Q: The target is a signal peptide and transmembrane protein from Pirellulaceae, possibly just one domain of it. Its sequence: MSVTISIAPTSEDTWIIRNAVYRWLVARVADLHADQPDVVEQLTISGYCGGISLDRHLQESPELARRIADALRATIDHIRTHAGPLTDDSDAPWPELQPQVCTALDDLQLLLDRFAVVADP

The starting design, a 64-residue minibinder: DELKSKIRFYARQIADFEFNKKLYDYFKENGINEFFIDDPDEEQVKVYKKLQKILKELLKEAAA

Predicted complex (target, then binder):
């Protein structure tokens, strides 16, 4: 099934993507944030669990939830700025879908910006 | 303690799967973001069943 990222339990606060694109995004997070293996591990297992509810993670592990969101935001920003260097054509399962994926990454960035406001004490 | 932390971790992953399955079904049934809707993934189901088994064993250990 597709993978969701949620900041609240509503469809308006939920982002959804194809599993292959999510795995690709997490591989990019791992490339840039190898010093945070707990963030990468949680994102990886969350993909097998169909997604991640950042609002629920914020309640139980607020520092980890914030680091996950920040790592995703930083990774998306890097992709939007330097897409060529991070794109491995053999690992990118969707070159014909790049406009749709770029729009989806922008949508996720906006969602995570909203989460950062809610998560900030 | 370490056992309680493991129980919380696996219970979290199972709860996340069940919640995310409801969201996926809602998006699929209502045609929301239909371009990004995938077919069911056998590996995700295998992981879910494995997490349930692990949690069951941890709860047995905690009760012993």

Where do they meet?

A: The binder's first helix runs past target Ile45, Cys49, Arg56 and Glu60. Its loop lies by target Ser2 and Ile16 to Asn19, and its second helix meets target Tyr48. All structures and binding effects here are predictions and may be mistaken.

Q: What does the binder mutation Asn20Ile do?

A: Predicted affinity falls sharply, and the binder can no longer be placed reliably. Asn20, in the first helix, hydrogen-bonds to target Thr4 and the backbone of Cys49 and Gly51. Isoleucine's side chain cannot, which probably leaves those polar groups without a partner.

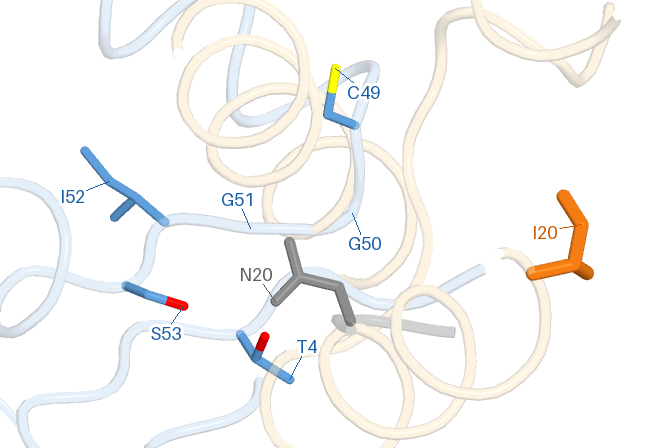
Asn20Ile overlaid on the earlier pose near target Thr4, Cys49 and Gly51, with the old side chain gray, the new orange and target residues blue. Dashes in these pictures mark polar contacts in a single prediction; the discussion ignores those that don't recur across predictions.

Q: And Phe9Gln, earlier in that helix?

A: It scores level with the baseline, which stays. Phenylalanine rests against target Ile45, while glutamine finds no lasting partner, so that hydrophobic contact seems dispensable.

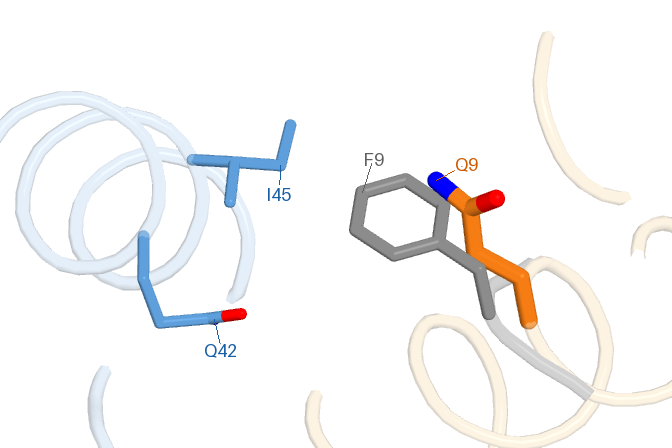
Phe9Gln beside target Gln42 and Ile45.

Q: What about Phe17His/Gln44His?

A: Computed binding goes up greatly, and this becomes the baseline. His17 keeps phenylalanine's contacts with target Met1 and Cys49. His44, in the second helix, still touches target Met1 and Tyr48 but loses glutamine's hydrogen bonds to the target backbone. Binder Asp38 gains hydrogen bonds to target Ser2. Compact, polar rings may suit this site, though neither mutation can be credited alone.

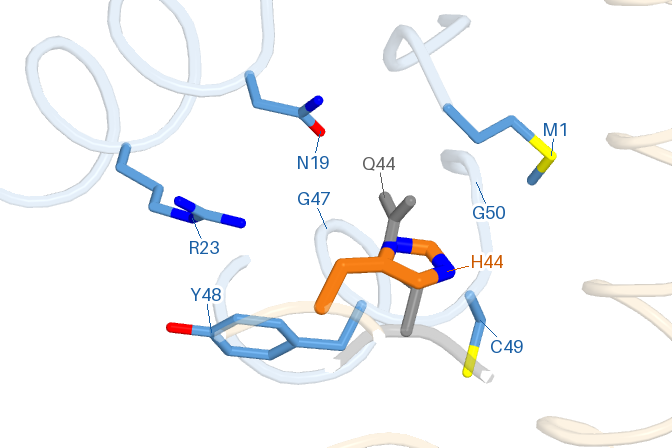
Gln44His among target Met1, Gly47 and Tyr48.

Q: How does Arg12Met/His17Met/His44Val fare?

A: It scores far below the baseline. Met12 touches target Glu60 but cannot form arginine's salt bridge with it. Met17 loses target Met1, and Val44 loses target Tyr48. Both the charge pair and the rings' wider reach could matter.

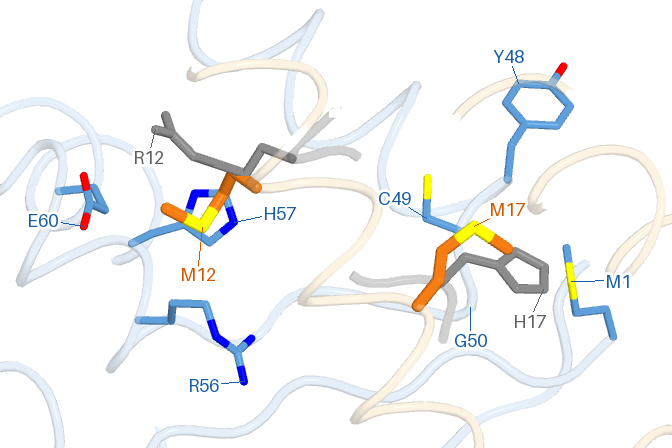
Arg12Met and His17Met with target Met1, Cys49 and Glu60.

Q: What happens with Phe9Lys?

A: The predicted effect is negative. Lysine trades contact with target Ile45 for a salt bridge to target Glu41. Glutamine also gave up Ile45, without penalty, so the contacts leave this drop unexplained.

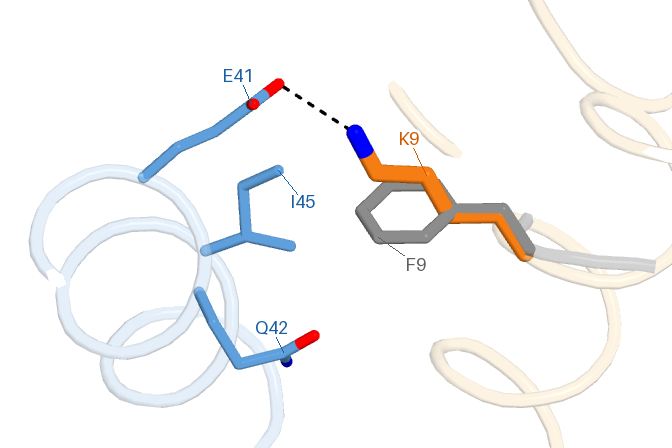
Phe9Lys near target Glu41 and Ile45.

Q: And Phe27Met/Phe36Pro/Tyr48Asp?

A: It is far inferior by the score, with no dependable binding arrangement. In the baseline, Phe27 covers target Ser11, Thr14 and Ile16, and binder Tyr48 touches target Cys49. The loop's Phe36 nestles against target Ile16, Ile17, Gln100 and Ala104, with a backbone hydrogen bond to target Ser2. Three aromatic rings go at once, and proline may also distort the loop.

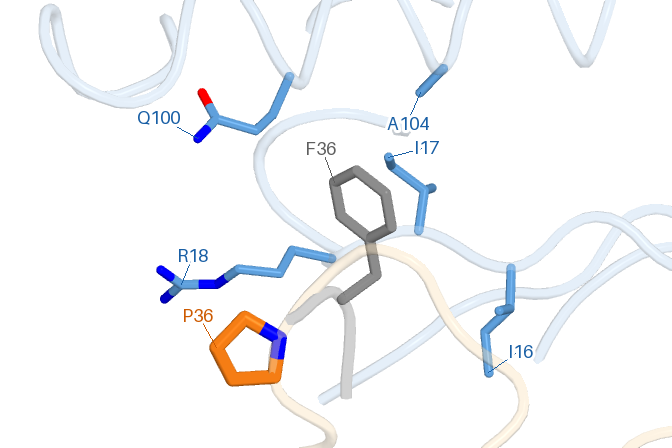
Phe36Pro by target Ile16, Ile17, Gln100 and Ala104.

Q: What comes of Phe19Tyr/Tyr24Gln/Asp38Glu?

A: Predicted affinity rises, and all three are carried forward. Tyr19 only grazes target Pro9, which phenylalanine leaned on. Gln24 keeps target Met1 and Ser2, adds Thr4 and Ile16, and hydrogen-bonds to the backbone of Ser2 and Gly50. Glu38, in the loop, retains bonds to target Asn19 and gains a backbone pairing with Met1. The new polar links may help, but no mutation is isolated.

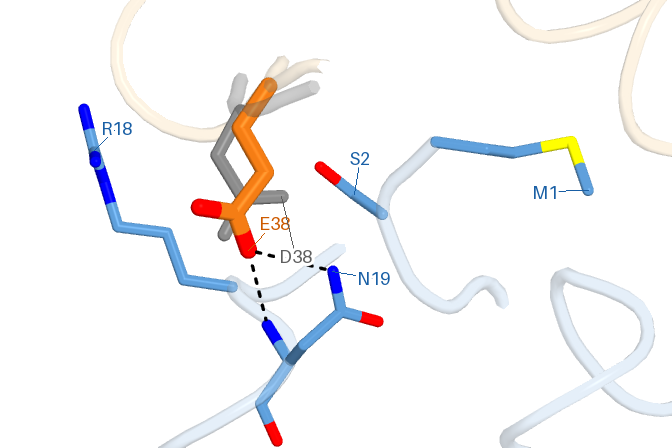
Asp38Glu with target Met1, Ser2, Arg18 and Asn19.

Q: Where does Arg12Tyr/His17Tyr/Gln24Leu land?

A: Far below the baseline by the score. Tyr12 hydrogen-bonds to target His57 but gives up the Glu60 salt bridge. Tyr17 touches the same residues as histidine, while Leu24 keeps only target Met1 and loses glutamine's hydrogen bonds. The missing polar interactions are plausible causes.

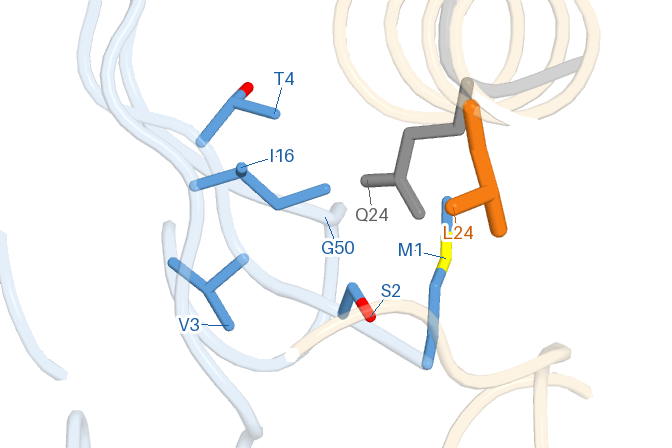
Gln24Leu near target Met1, Ser2 and Gly50.

Q: And His17Tyr/Gln24Asn?

A: Computed binding goes down steeply, and the binder's position becomes uncertain. Tyrosine may crowd histidine's place by target Met1 and Cys49, or asparagine may be too short for glutamine's bonds to the target backbone.

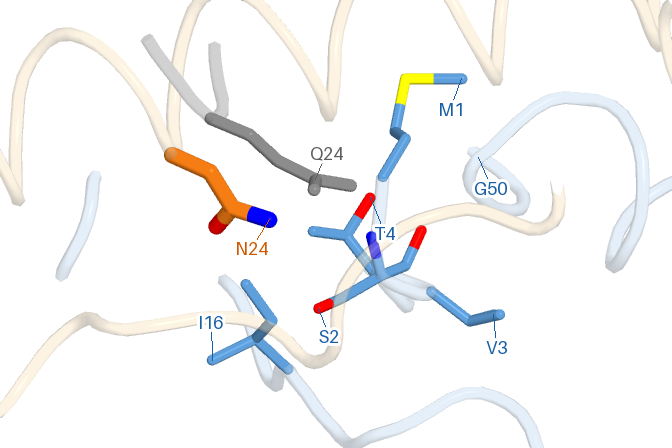
Gln24Asn overlaid on the earlier pose, by target Ser2, Thr4 and Gly50.

Q: What does Gln24Trp do?

A: It is superior by the score and becomes the baseline. Tryptophan lies against target Met1 and Ser2 and hydrogen-bonds to Ser2, giving up glutamine's links to target Thr4, Ile16 and Gly50. Binder Phe27 regains target Ile16. A broad ring that also donates a hydrogen bond seems to suit the start of the target chain.

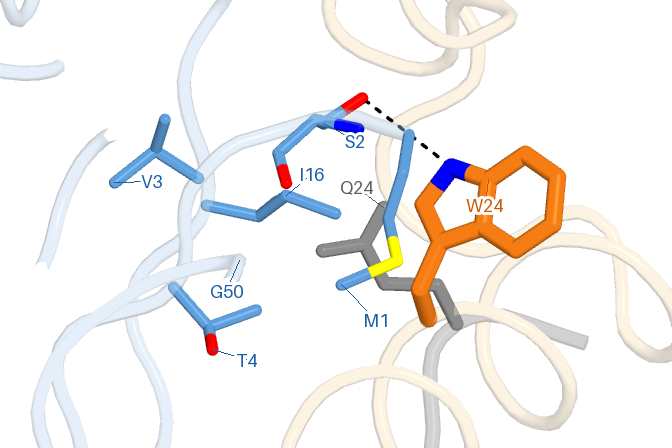
Gln24Trp beside target Met1 and Ser2.

Q: How about Asp16Tyr/Leu23Asp/Phe36Met?

A: Predicted affinity falls. Tyr16 replaces the salt bridge to target Arg56 with contacts to Arg56 and His57 and a hydrogen bond to Glu60. Asp23 loses leucine's faint contacts, and Met36 no longer reaches target Ala104. The lost charge pair or the less filled hydrophobic patch could be responsible.

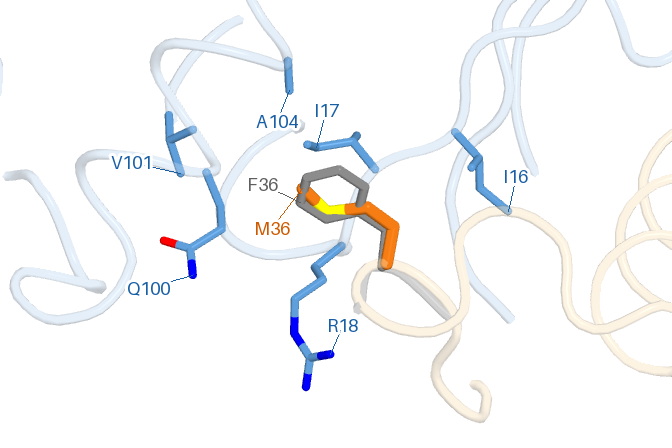
Phe36Met among target Ile16, Ile17, Gln100 and Ala104.

Q: And Gln13Phe?

A: The predicted effect is neutral, so Gln13 stays. Glutamine hydrogen-bonds to target Gln42 and touches Ile45, whereas phenylalanine spreads over target Gln42, Ile45, Ser46 and Cys49. The extra packing may simply offset the lost bond.

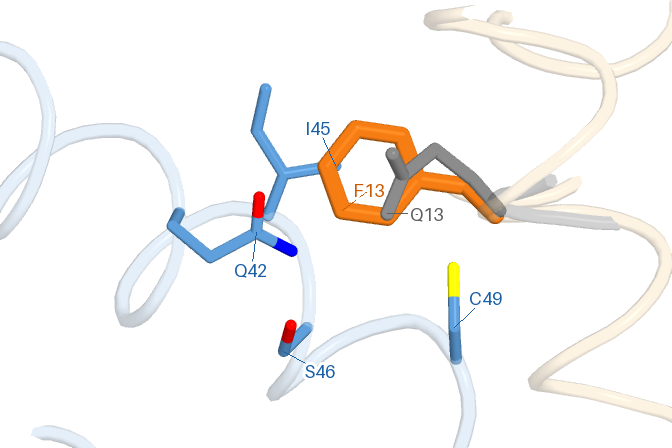
Gln13Phe against target Gln42, Ile45, Ser46 and Cys49.

Q: What follows from Tyr19Arg?

A: Computed binding goes down a long way. Tyrosine sits against target Ser53 and Arg56. Arginine gains hydrogen bonds to target Ser6 and Ser53 and a salt bridge with Asp55, yet the binder's loop loses contacts with target Met1, Ile16 and Arg18. That loosening, or a positive charge near target Arg56, may outweigh the gains.

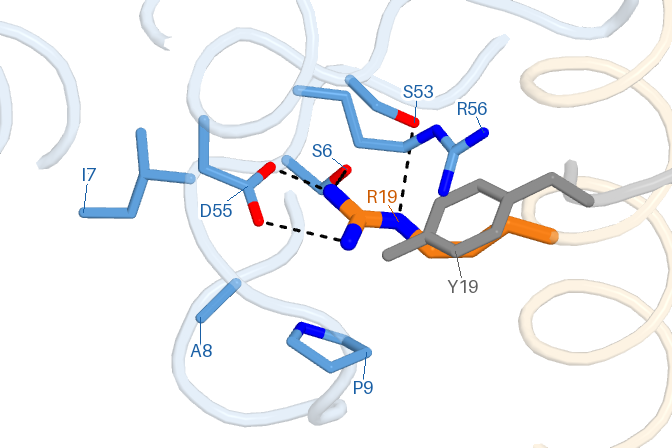
Tyr19Arg near target Ser6, Ser53, Asp55 and Arg56.

Q: What about Phe9Gln/Arg12Ser/Lys21Trp?

A: The predicted effect is strongly negative, and no trustworthy complex emerges. Phe9Gln was neutral on an earlier baseline, so suspicion falls on the others. Serine cannot supply the salt bridge to target Glu60, and tryptophan may be too bulky where Lys21 meets target Met1.

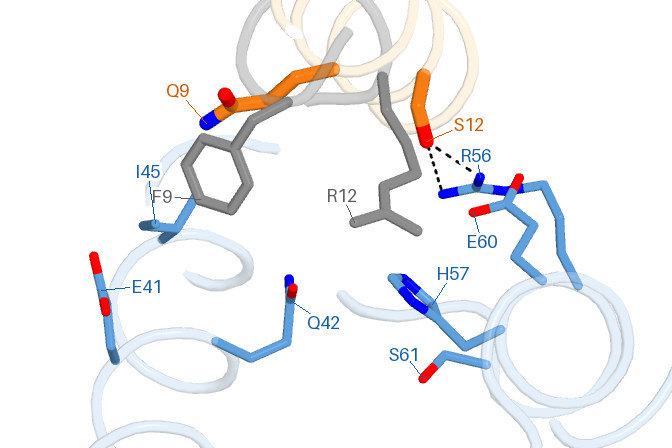
Arg12Ser and Phe9Gln with target Ile45, His57 and Glu60.

Q: And Trp24Leu/Glu38Asp?

A: This scores far below the baseline. Leu24 touches more target residues than tryptophan, adding Thr4 and Ile16, but loses the hydrogen bond to Ser2. Asp38 bonds to target Ser2 and Asn19 but loses the backbone pairing with Met1. Either loss could contribute.

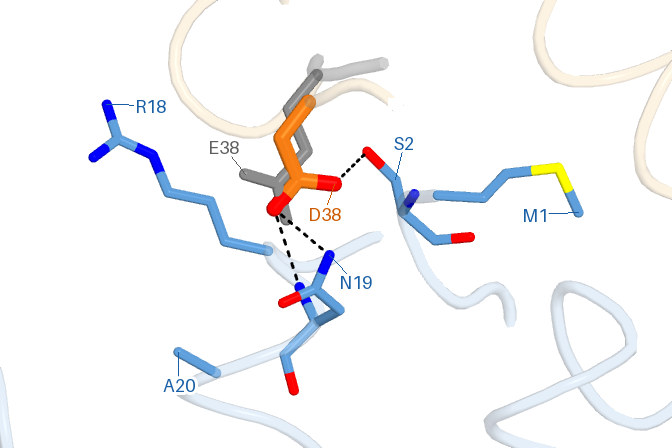
Glu38Asp with target Met1, Ser2 and Asn19.

Q: How does His17Trp/Phe27Thr/Ile37Val do?

A: Predicted affinity falls heavily, leaving the binding mode unresolved. Tryptophan may overfill the space by target Met1 and Cys49, while threonine offers much less surface to target Thr14 and Ile16. The loop's Ile37 only brushes the target, making it a less obvious cause.

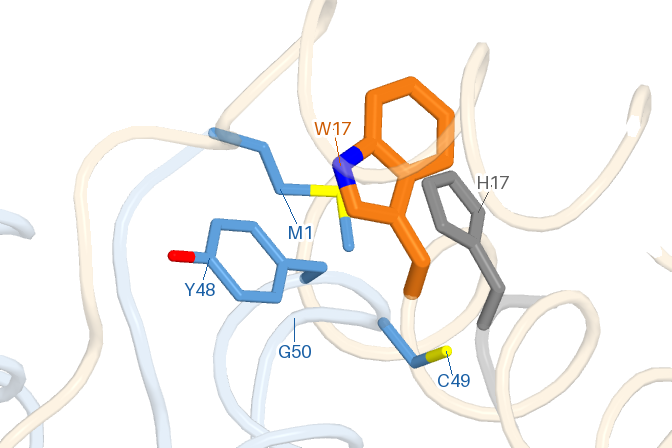
His17Trp overlaid on the earlier pose, by target Met1, Tyr48 and Cys49.

Q: And Arg12Leu/Leu51Phe?

A: By the score it is markedly inferior. Leu12 contacts target Arg56, His57 and Glu60 without a salt bridge. Phe51, in the second helix, keeps target Ile45 and adds Cys49, while binder His17 and Glu38 lose contacts with target Met1. Added hydrophobic contact apparently does not compensate.

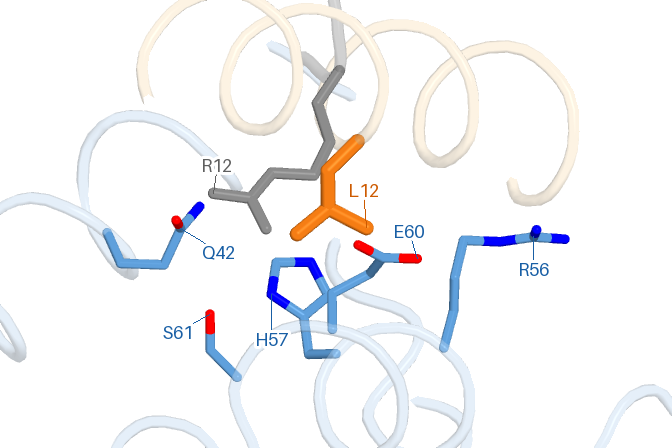
Arg12Leu near target Arg56, His57 and Glu60.

Q: Which design is best overall?

A: The one carrying Phe17His/Phe19Tyr/Tyr24Trp/Asp38Glu/Gln44His, which scores far above the start and has a confidently predicted interface. Its sequence: DELKSKIRFYARQIADHEYNKKLWDYFKENGINEFFIEDPDEEHVKVYKKLQKILKELLKEAAA

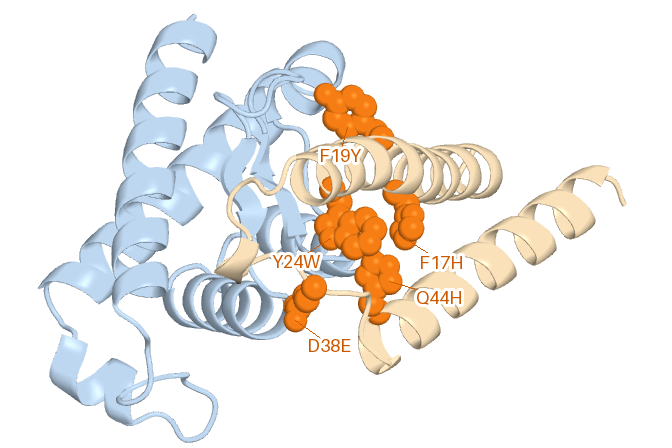
The final complex, with the target pale blue, the binder pale orange and side chains that differ from the start as orange spheres.

Q: What does this target want from a binder?

A: The predictions favor Asn20 for bonding to the target backbone, Trp24 against target Met1 and Ser2, and Tyr19 beside target Arg56. These have the clearest support, from single mutations.

Combined mutations suggest the rest: histidines at binder positions 17 and 44 around target Met1, Glu38 by target Asn19, and Phe27 and Phe36 around target Ile16. They also point to keeping Arg12 and Asp16 opposite target Glu60 and Arg56. Every trial replacing Arg12 scores far lower, though always with other changes.

Binder position 13 tolerates phenylalanine and position 9 glutamine. The predictions argue against lysine at 9, arginine at 19 and isoleucine at 20 and, less certainly, against tyrosine or tryptophan at 17 and leucine at 24.